Scientist: The N-terminal domain of a Chitinophaga resolvase presents greasy, aromatic helical surfaces beside a charged loop. How does a binder cover the first while satisfying the polar groups of the second? Our starting point is a helical minibinder of 78 residues.

The target sequence is MKADLYIRARCDNRASQFIFERRQEDALINYCQFNKITIREKVFDNCSAGNFQRPGWSKYFDSIKSSSTKPALLLFTSWDRWSRNIPEMIEARSILRQMEITVMPIDTHDSFSEALKFYSHESEQRSNIDVLHFYMLFMNEMKL

The starting binder is DEREEMLKIILKGASPEQAKIIEDLDEAMVAIANNKDLTKEEKRKEKEKHLEEAIKAVGLTPDQEKILLDLMKLILNN

Predicted complex (target, then binder):
């Protein structure tokens, strides 16, 4: 199983940016090593989570649409590392899902309620894969 | 109580058929987690069995099934 990693920090200071990026990167690498996941690509951004107009994300998202090789997973440490813009998040997630790419955080301390609120805003009627995907995230969060 | 509220959020917008599958699965997961007679490995295998059954029952394409089966192995090996 292959994963792409997304790492984003918004810091005014290069030393602080380096620390926050390495903290995220180390957590993601350790998660992948423990779970026997092969890391395909790492994507870095120094910007806000307010929209997807970001140099790292924009280049990555454009490339993955035409790539002959694709990951099964797009990983980040928590949801707010990826996006806080619900319309853009819904659109990007839908496109990645059509390419059979699952988007998820690794941080077990990330608020599952916030993730679920994001998904409940996405759809009036949930698709079969989304409803079961949400339950599996919930199951993992609750350590069932 | 908090768990029940979060489960209601998950089921928002679910069809009756989807809800039945998720509720039956959750009941099984809770029963497995609370079973003091099972080892950790036995619990993992029982969880795997019920998840596979739900994945097959919910009405997915083969490619969608593979995605969730791979995610299942990721989650359960954690």
């Amino acid at each position: 199983m292959k994963a792409d990693l997304y790492i984003r920090a918004r810091c005014d200071n290069r030393a602080s940016q380096f620390i926050f990026e390495r903290r995220q990167e180390d957590a993601l690498i350790n998660y992948c090593q423990f779970n026997k996941i092969t890391i395909r690509e790492k994507v870095f951004d120094n910007c806000s989570a307010g929209n997807f107009q970001r140099p790292g994300w924009s280049k990555y998202f454009d490339s993955i649409k035409s790539s002959s090789t694709k990951p099964a997973l797009l990983l980040f440490t928590s949801w707010d590392r990826w996006s806080r813009n619900i319309p853009e998040m819904i659109e990007a997630r839908s496109i990645l899902r059509q390419m059979e790419i699952t988007v998820m955080p690794i941080d077990t301390h990330d608020s599952f309620s916030e993730a679920l609120k994001f998904y409940s805003h996405e759809s009036e009627q949930r698709s079969n894969i989304d409803v079961l995907h949400f339950y599996m995230l919930f199951m993992n969060e609750m350590k069932l | 109580d908090e768990r029940e509220e979060m489960l209601k959020i998950i089921l928002k917008g679910a069809s009756p058929e989807q809800a039945k599958i998720i509720e039956d699965l959750d009941e099984a997961m809770v029963a497995i987690a609370n079973n003091k007679d099972l080892t950790k490995e036995e619990k993992r295998k029982e969880k795997e069995k019920h998840l596979e059954e739900a994945i097959k029952a919910v009405g997915l394409t083969p490619d969608q099934e593979k995605i969730l089966l791979d995610l299942m192995k990721l989650i359960l090996n954690n």

Colleague: We can compare each mutant with the parent sequence, meaning the best design so far. All the structures and outcomes are computed predictions, untested by experiment.

Scientist: Binder Ile75, in helix 4, rests against target Met136 and Asn140. Is the Ile75Val mutant predicted to be the better binder?

Colleague: Yes, predicted better, so it becomes the parent sequence. Val75 keeps only Asn140, while binder Ile55 shifts from target Leu132 to Met136. The shorter side chain may let the helices settle differently.

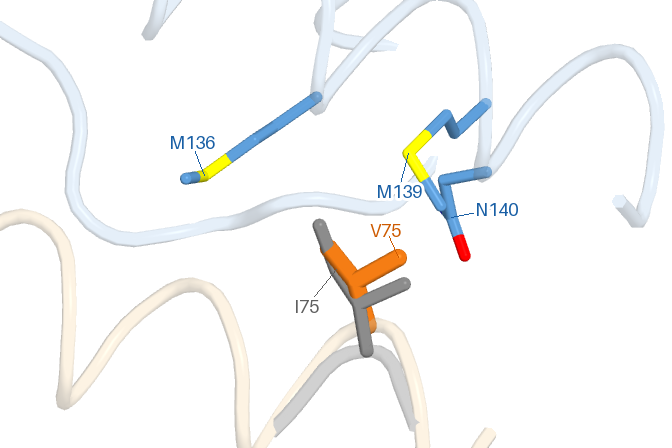
Ile75Val near target Met136, Met139 and Asn140, with the old binder overlaid on the new pose, the old side chain gray, the new orange and target residues blue. These views use one predicted model apiece and draw its polar contacts as dashes; some don't hold up in repeat predictions, and the text doesn't count them.

Scientist: In binder helix 1, Met6 touches target Phe112, Phe138 and Met142, and Gly13 shares a backbone hydrogen bond with target Arg126. Are Met6Tyr and Gly13Leu together favourable or unfavourable?

Colleague: Strongly unfavourable in the prediction, with no reliable bound arrangement. Glycine may allow a backbone shape near Arg126 that leucine strains, but this pair cannot separate the two substitutions.

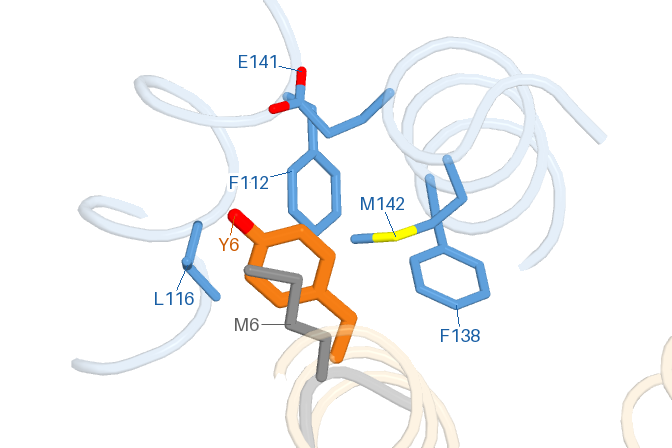
Met6Tyr overlaid on the parent's pose, near target Phe112, Leu116, Phe138 and Met142.

Scientist: Would predicted binding be better or worse with Gly13Leu plus Leu74His? Binder Leu74, in helix 4, has no consistent target partner.

Colleague: Much worse, the prediction suggests, and again the binder has no clear placement. Gly13Leu is shared with the previous mutant, which makes it a suspect.

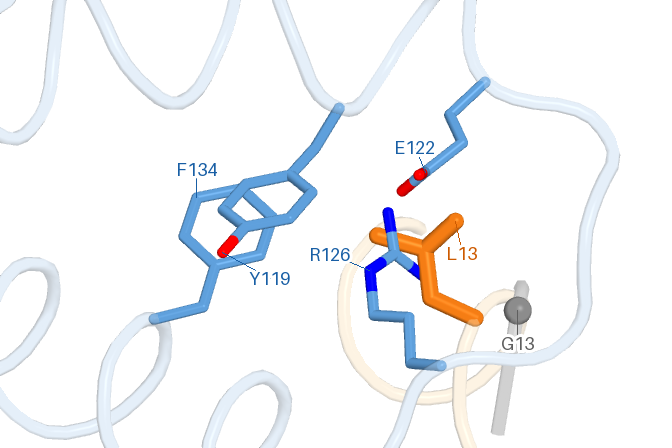
Gly13Leu overlaid on the parent's pose, near target Tyr119, Glu122, Arg126 and Phe134.

Scientist: Binder Gln18, in helix 2, hydrogen-bonds to target Asn128 and the Arg126 backbone, and touches Val131. Is Gln18Leu with Met6Tyr predicted to bind better?

Colleague: No, predicted worse. Tyr6 adds target Leu116, and Leu18 lies against Asn128 and Val131, but leucine cannot make glutamine's side-chain hydrogen bonds. Binder Ile10 and Gly59 also lose backbone bonds to Arg126 and Asn128, respectively. Together these polar losses may outweigh the added packing.

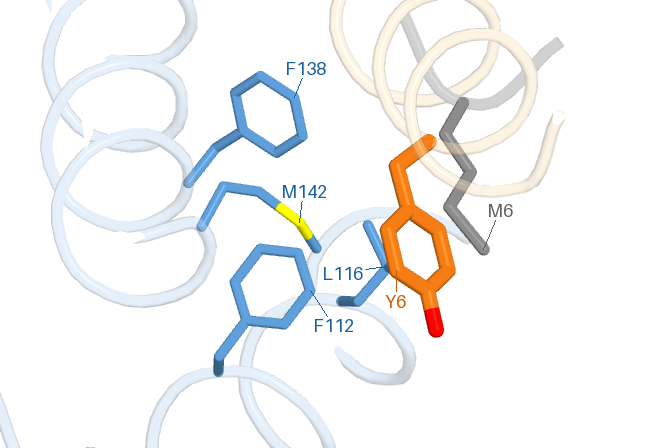
Met6Tyr among target Phe112, Leu116, Phe138 and Met142.

Scientist: Binder Leu25, in helix 2, leans on target Tyr135, and Leu60, in a binder loop, meets target Asn128 and Ile129. Tell me whether Leu25Glu with Leu60Val is favourable.

Colleague: Unfavourable, as modelled. Val60 keeps both partners, but Glu25 hardly reaches Tyr135, and binder Leu51 loses target Met136. A carboxylate is probably a poor cover for that aromatic ring.

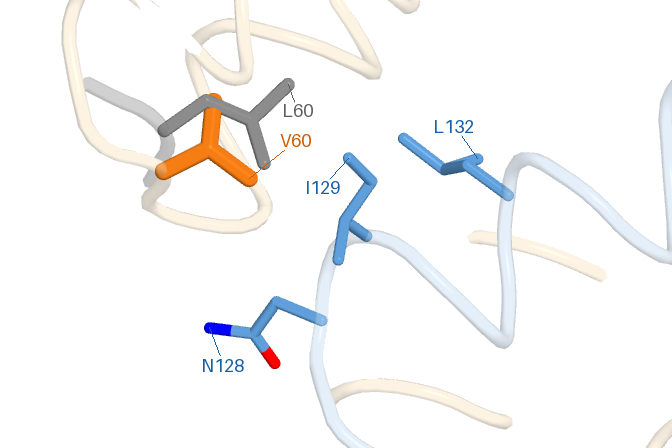
Leu60Val beside target Asn128, Ile129 and Leu132.

Scientist: Would it be predicted to bind better or worse with Met6Tyr, Gly13Leu and Gln18Leu combined, changing the residues facing target Phe138 and Arg126 at once?

Colleague: Worse, by prediction. No dependable complex emerges, so contacts cannot explain why the setback is smaller than with Met6Tyr and Gly13Leu alone.

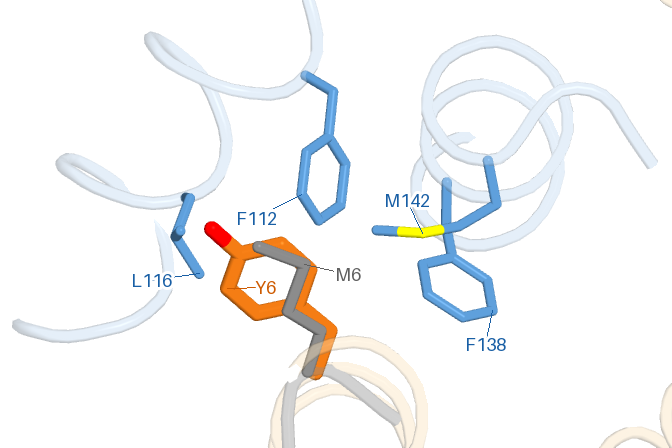
Met6Tyr superimposed on the parent's pose, with target Phe112, Leu116, Phe138 and Met142.

Scientist: Binder Gln64, in helix 4, touches target Ile129. Is a mutant pairing Gln64Glu with Met6Tyr expected to be the better binder?

Colleague: Yes, predicted better, and both are carried forward. Glu64 stays against Ile129. Tyr6 retains methionine's partners and adds Leu116, while binder Ile9 gains target Phe134 and binder Ile67 gains target Thr102. The ring plausibly fills the hydrophobic patch more fully, though its earlier appearances show that it guarantees nothing, and Glu64 may contribute.

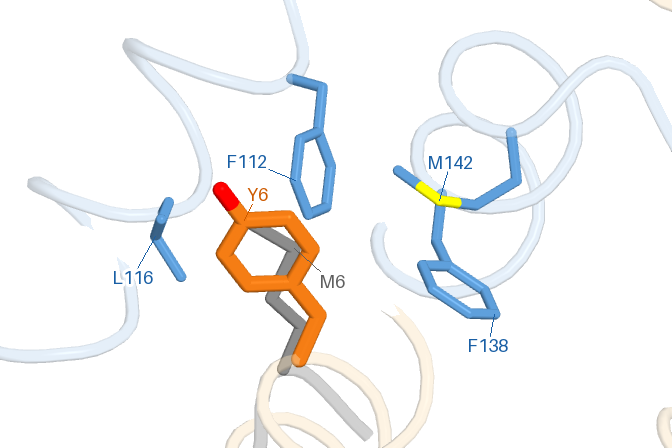
Met6Tyr facing target Phe112, Leu116, Phe138 and Met142.

Scientist: Binder Leu68, in helix 4, sits among target Ile129, Leu132, His133 and Met136. Is Leu68Asn favourable or unfavourable?

Colleague: Predicted to be very unfavourable, leaving no convincing docked position. Here a single substitution is responsible. Burying a polar amide among mostly greasy neighbours probably costs hydrogen bonds to water without replacing them.

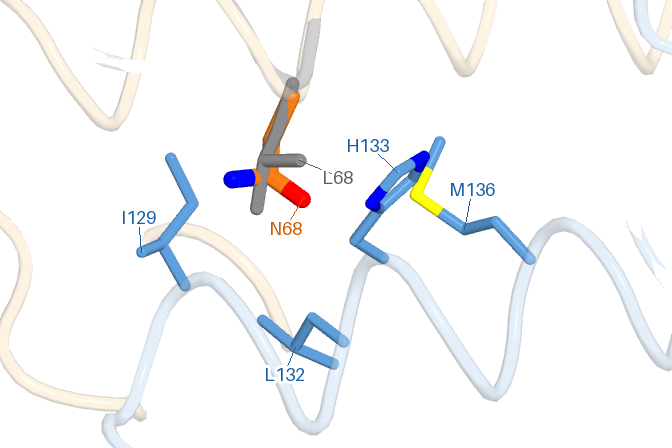
Leu68Asn overlaid on the parent's pose, among target Ile129, Leu132, His133 and Met136.

Scientist: Binder Gln18 still bonds to target Arg126 and Asn128, and binder Leu74 now touches target Thr108. Would the modelled binding be better or worse after Gln18Leu and Leu74His?

Colleague: Better, according to the prediction, and both join the parent sequence. His74 meets target Tyr31 and hydrogen-bonds to the backbone of target Ile106, while binder Leu71 gains a backbone bond to Tyr31. Leu18 lies against Asn128 and Val131 without glutamine's bonds, and binder Gly13 and Gly59 lose their backbone bonds too. The new anchoring of helix 4 may outweigh those losses, although neither substitution appears alone.

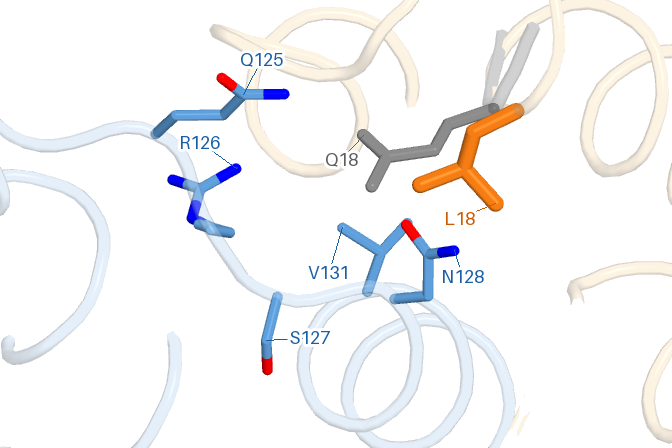
Gln18Leu beside target Arg126, Asn128 and Val131.

Scientist: In binder helix 1, Leu7 contacts target Tyr135, and Gly13 now just grazes target Gln125. Is Leu7Phe with Gly13Leu predicted to bind better?

Colleague: No, predicted far worse, with no trustworthy placement. Both substitutions add bulk, which might keep helix 1 from seating.

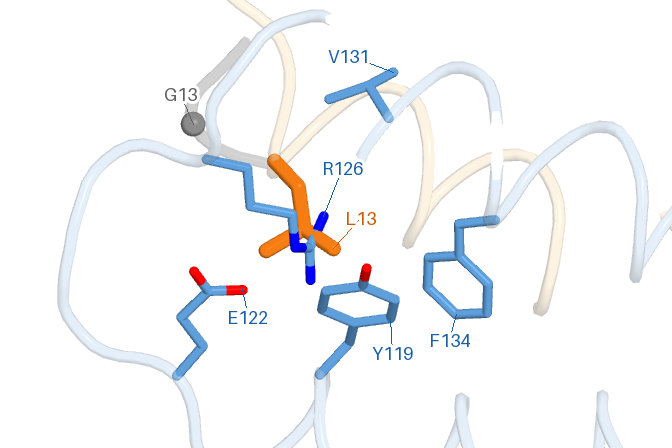
Gly13Leu superimposed on the parent's pose, near target Tyr119, Arg126, Val131 and Phe134.

Scientist: Binder Ile22, in helix 2, touches target Val131, Leu132 and Tyr135, while His74 holds target Tyr31 and Ile106. Tell me whether Ile22Arg with His74Pro is favourable.

Colleague: Highly unfavourable, as computed, and the bound geometry is uncertain. Arginine brings charge into a hydrophobic patch, while proline removes histidine's hydrogen bond and can distort a helix. Either could be enough.

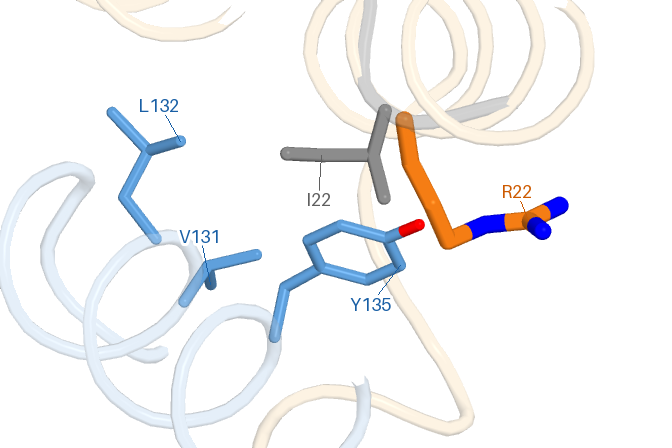
Ile22Arg overlaid on the parent's pose, against target Val131, Leu132 and Tyr135.

Scientist: Is the mutant expected to bind better or worse after Leu7Phe and Leu68Asn? Binder Leu7 meets target Tyr135, and Leu68 now meets target Ile129, Leu132 and His133.

Colleague: Much worse is the prediction, with no settled complex. Leu68Asn was damaging alone, so this says little about phenylalanine at position 7.

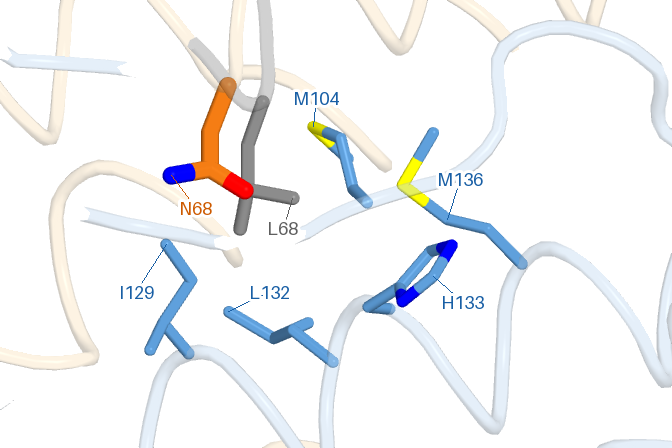
Leu68Asn superimposed on the parent's pose, near target Met104, Ile129, Leu132 and His133.

Scientist: Take Gly13Leu with Leu25Ala and Ala33Asp, the latter two in helix 2. Binder Gly13 skims target Gln125, Leu25 covers target Tyr135, and Ala33 brushes target Leu144. Is this mutant predicted to be better?

Colleague: No, predicted far worse, and it cannot be placed reliably. Alanine would cover less of Tyr135, and aspartate would put charge near a leucine, but neither effect is separable from Gly13Leu.

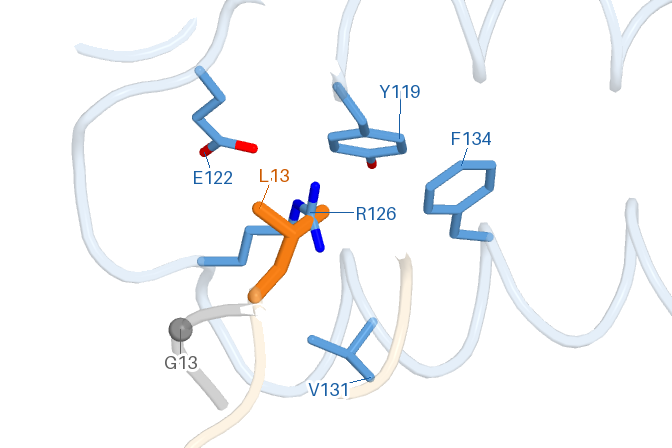
Gly13Leu overlaid on the parent's pose, beside target Tyr119, Glu122, Arg126 and Phe134.

Scientist: Binder Val30, in helix 2, scarcely reaches target Leu144. In helix 4, Ile67 contacts target Met1, Leu73, Thr102 and Met104, and Leu68 occupies its patch around target Leu132. Are Val30Leu, Ile67Met and Leu68His favourable together?

Colleague: Very unfavourable in the prediction, with no clear binding mode. Histidine is another polar replacement for Leu68, which fits a need for hydrophobicity there, though the other substitutions may matter.

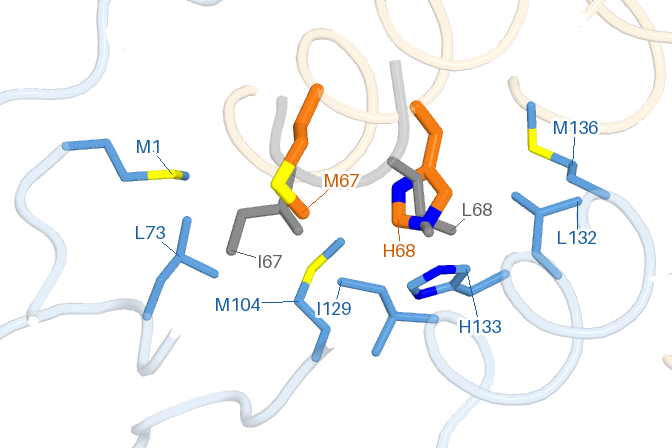
Ile67Met and Leu68His near target Met1, Leu73, Met104, Ile129, Leu132 and His133.

Scientist: Would the computed binding be better or worse with Gly13Leu, beside target Gln125, and Leu68Asn, in that same Leu132 patch?

Colleague: Far worse, as modelled, again without a credible complex. Nothing suggests that Leu13 compensates for the loss of Leu68.

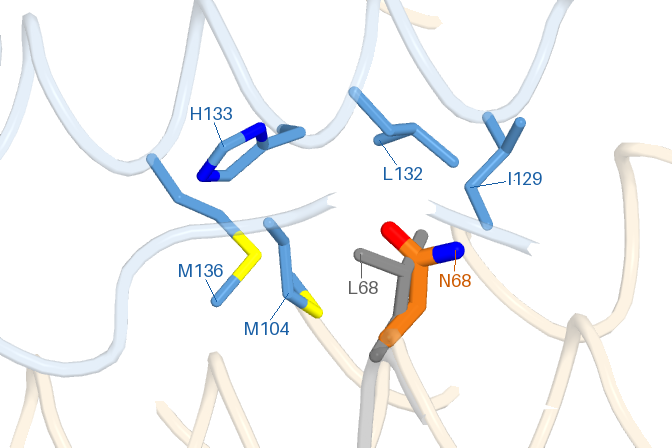
Leu68Asn overlaid on the parent's pose, with target Ile129, Leu132, His133 and Met136.

Scientist: Binder Tyr6 lies against target Phe112, Leu116, Phe138 and Met142. Is Tyr6Gln, with Gly13Leu near target Gln125, predicted to give a better binder?

Colleague: No, predicted far worse. Gln6 loses Met142. Leu13 actually reaches target Tyr119, Glu122, Arg126 and Phe134, and bonds backbone to backbone with Arg126. However, binder Ile9 and Ile10 lose their backbone bonds to Arg126, and Ile9 loses Phe134. Leucine may gain its contacts at its neighbours' expense, while glutamine probably suits the aromatic patch poorly.

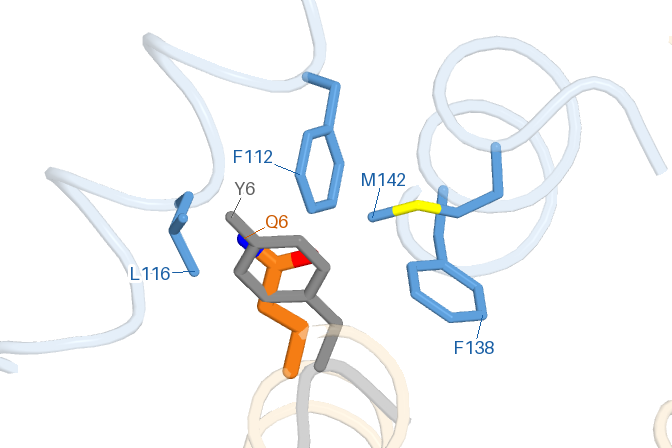
Tyr6Gln among target Phe112, Leu116, Phe138 and Met142.

Scientist: Binder Arg3, in helix 1, shares target Phe138 with Tyr6. Binder Lys66, in helix 4, touches target Met1 and bonds to the backbone of target Asn35. Tell me whether Arg3Ile, Tyr6Leu and Lys66Tyr together are favourable.

Colleague: Strongly unfavourable, by prediction. Ile3 gains Met142 as Leu6 loses it, and Tyr66 preserves lysine's contacts. Binder Asp70 gains a bond to target Tyr31, but Leu71 loses its own, and His74 lets go of Tyr31 and Ile106. Losing that anchoring, or the ring at position 6, may explain the drop.

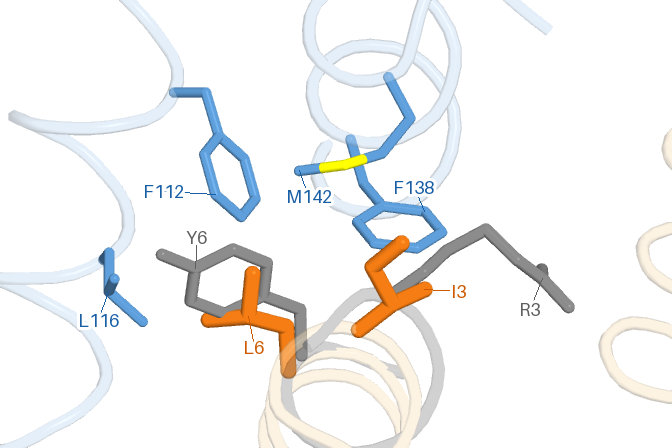
Tyr6Leu and Arg3Ile beside target Phe112, Leu116, Phe138 and Met142.

Scientist: In binder helix 1, Glu2 has no lasting target contact, while Ile9 touches target Leu116 and Phe134 and makes a backbone bond to Arg126. Binder Val58, in helix 3, touches target Asn128 and Leu132, with a backbone bond to Asn128. Would predicted binding be better or worse after Glu2Arg, Ile9Glu and Val58Ala?

Colleague: Better, by prediction, and all three are kept. Glu9 gives up Leu116 but forms a salt bridge with Arg126, retaining the backbone bond and Phe134. Ala58 keeps only its backbone bond, and Arg2 finds no steady partner. Binder Leu7, Ala14 and His74 gain packing against target Phe138, Val131 and Ile106, respectively. Charge pairing is a plausible reason, though it is not isolated.

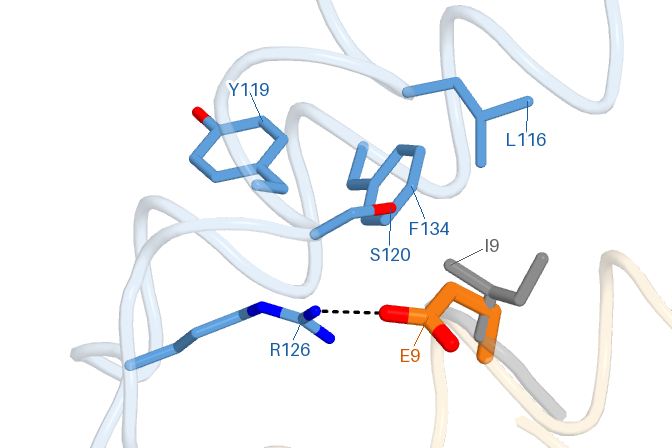
Ile9Glu near target Leu116, Tyr119, Arg126 and Phe134.

Scientist: Which design is best overall?

Colleague: That one, predicted to bind far better than the start. It carries Glu2Arg, Met6Tyr, Ile9Glu, Gln18Leu, Val58Ala, Gln64Glu, Leu74His and Ile75Val.

Its sequence is DRREEYLKEILKGASPELAKIIEDLDEAMVAIANNKDLTKEEKRKEKEKHLEEAIKAAGLTPDEEKILLDLMKHVLNN

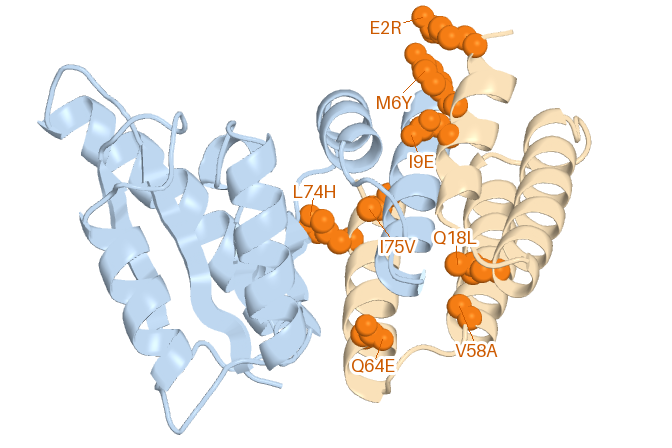
The whole final complex, with the target pale blue, the binder pale orange and side chains that differ from the start as orange spheres.

Scientist: So what does this target want from a binder?

Colleague: The predictions favour a hydrophobic centre with well-placed polar partners around it. The clearest case is binder Leu68, against target Ile129, Leu132 and His133, with binder Ile67 and Leu71 extending that surface. Binder Leu7, Ile10, Ile22 and Leu25 surround target Tyr135, and tyrosine at binder position 6 appears to suit the patch around target Phe112 and Phe138. At the edges, the favoured design pairs binder Glu9 with target Arg126, and binder His74 with target Tyr31 and the Ile106 backbone.

The predictions argue against polar residues at binder position 68 and, less directly, against charge at 22 or 25 and proline at 74. They also favour keeping Gly13, since every mutant with leucine there fares worse, even when it makes new contacts. Apart from Ile75Val and Leu68Asn, these preferences are inferred from modelled contacts and combined substitutions.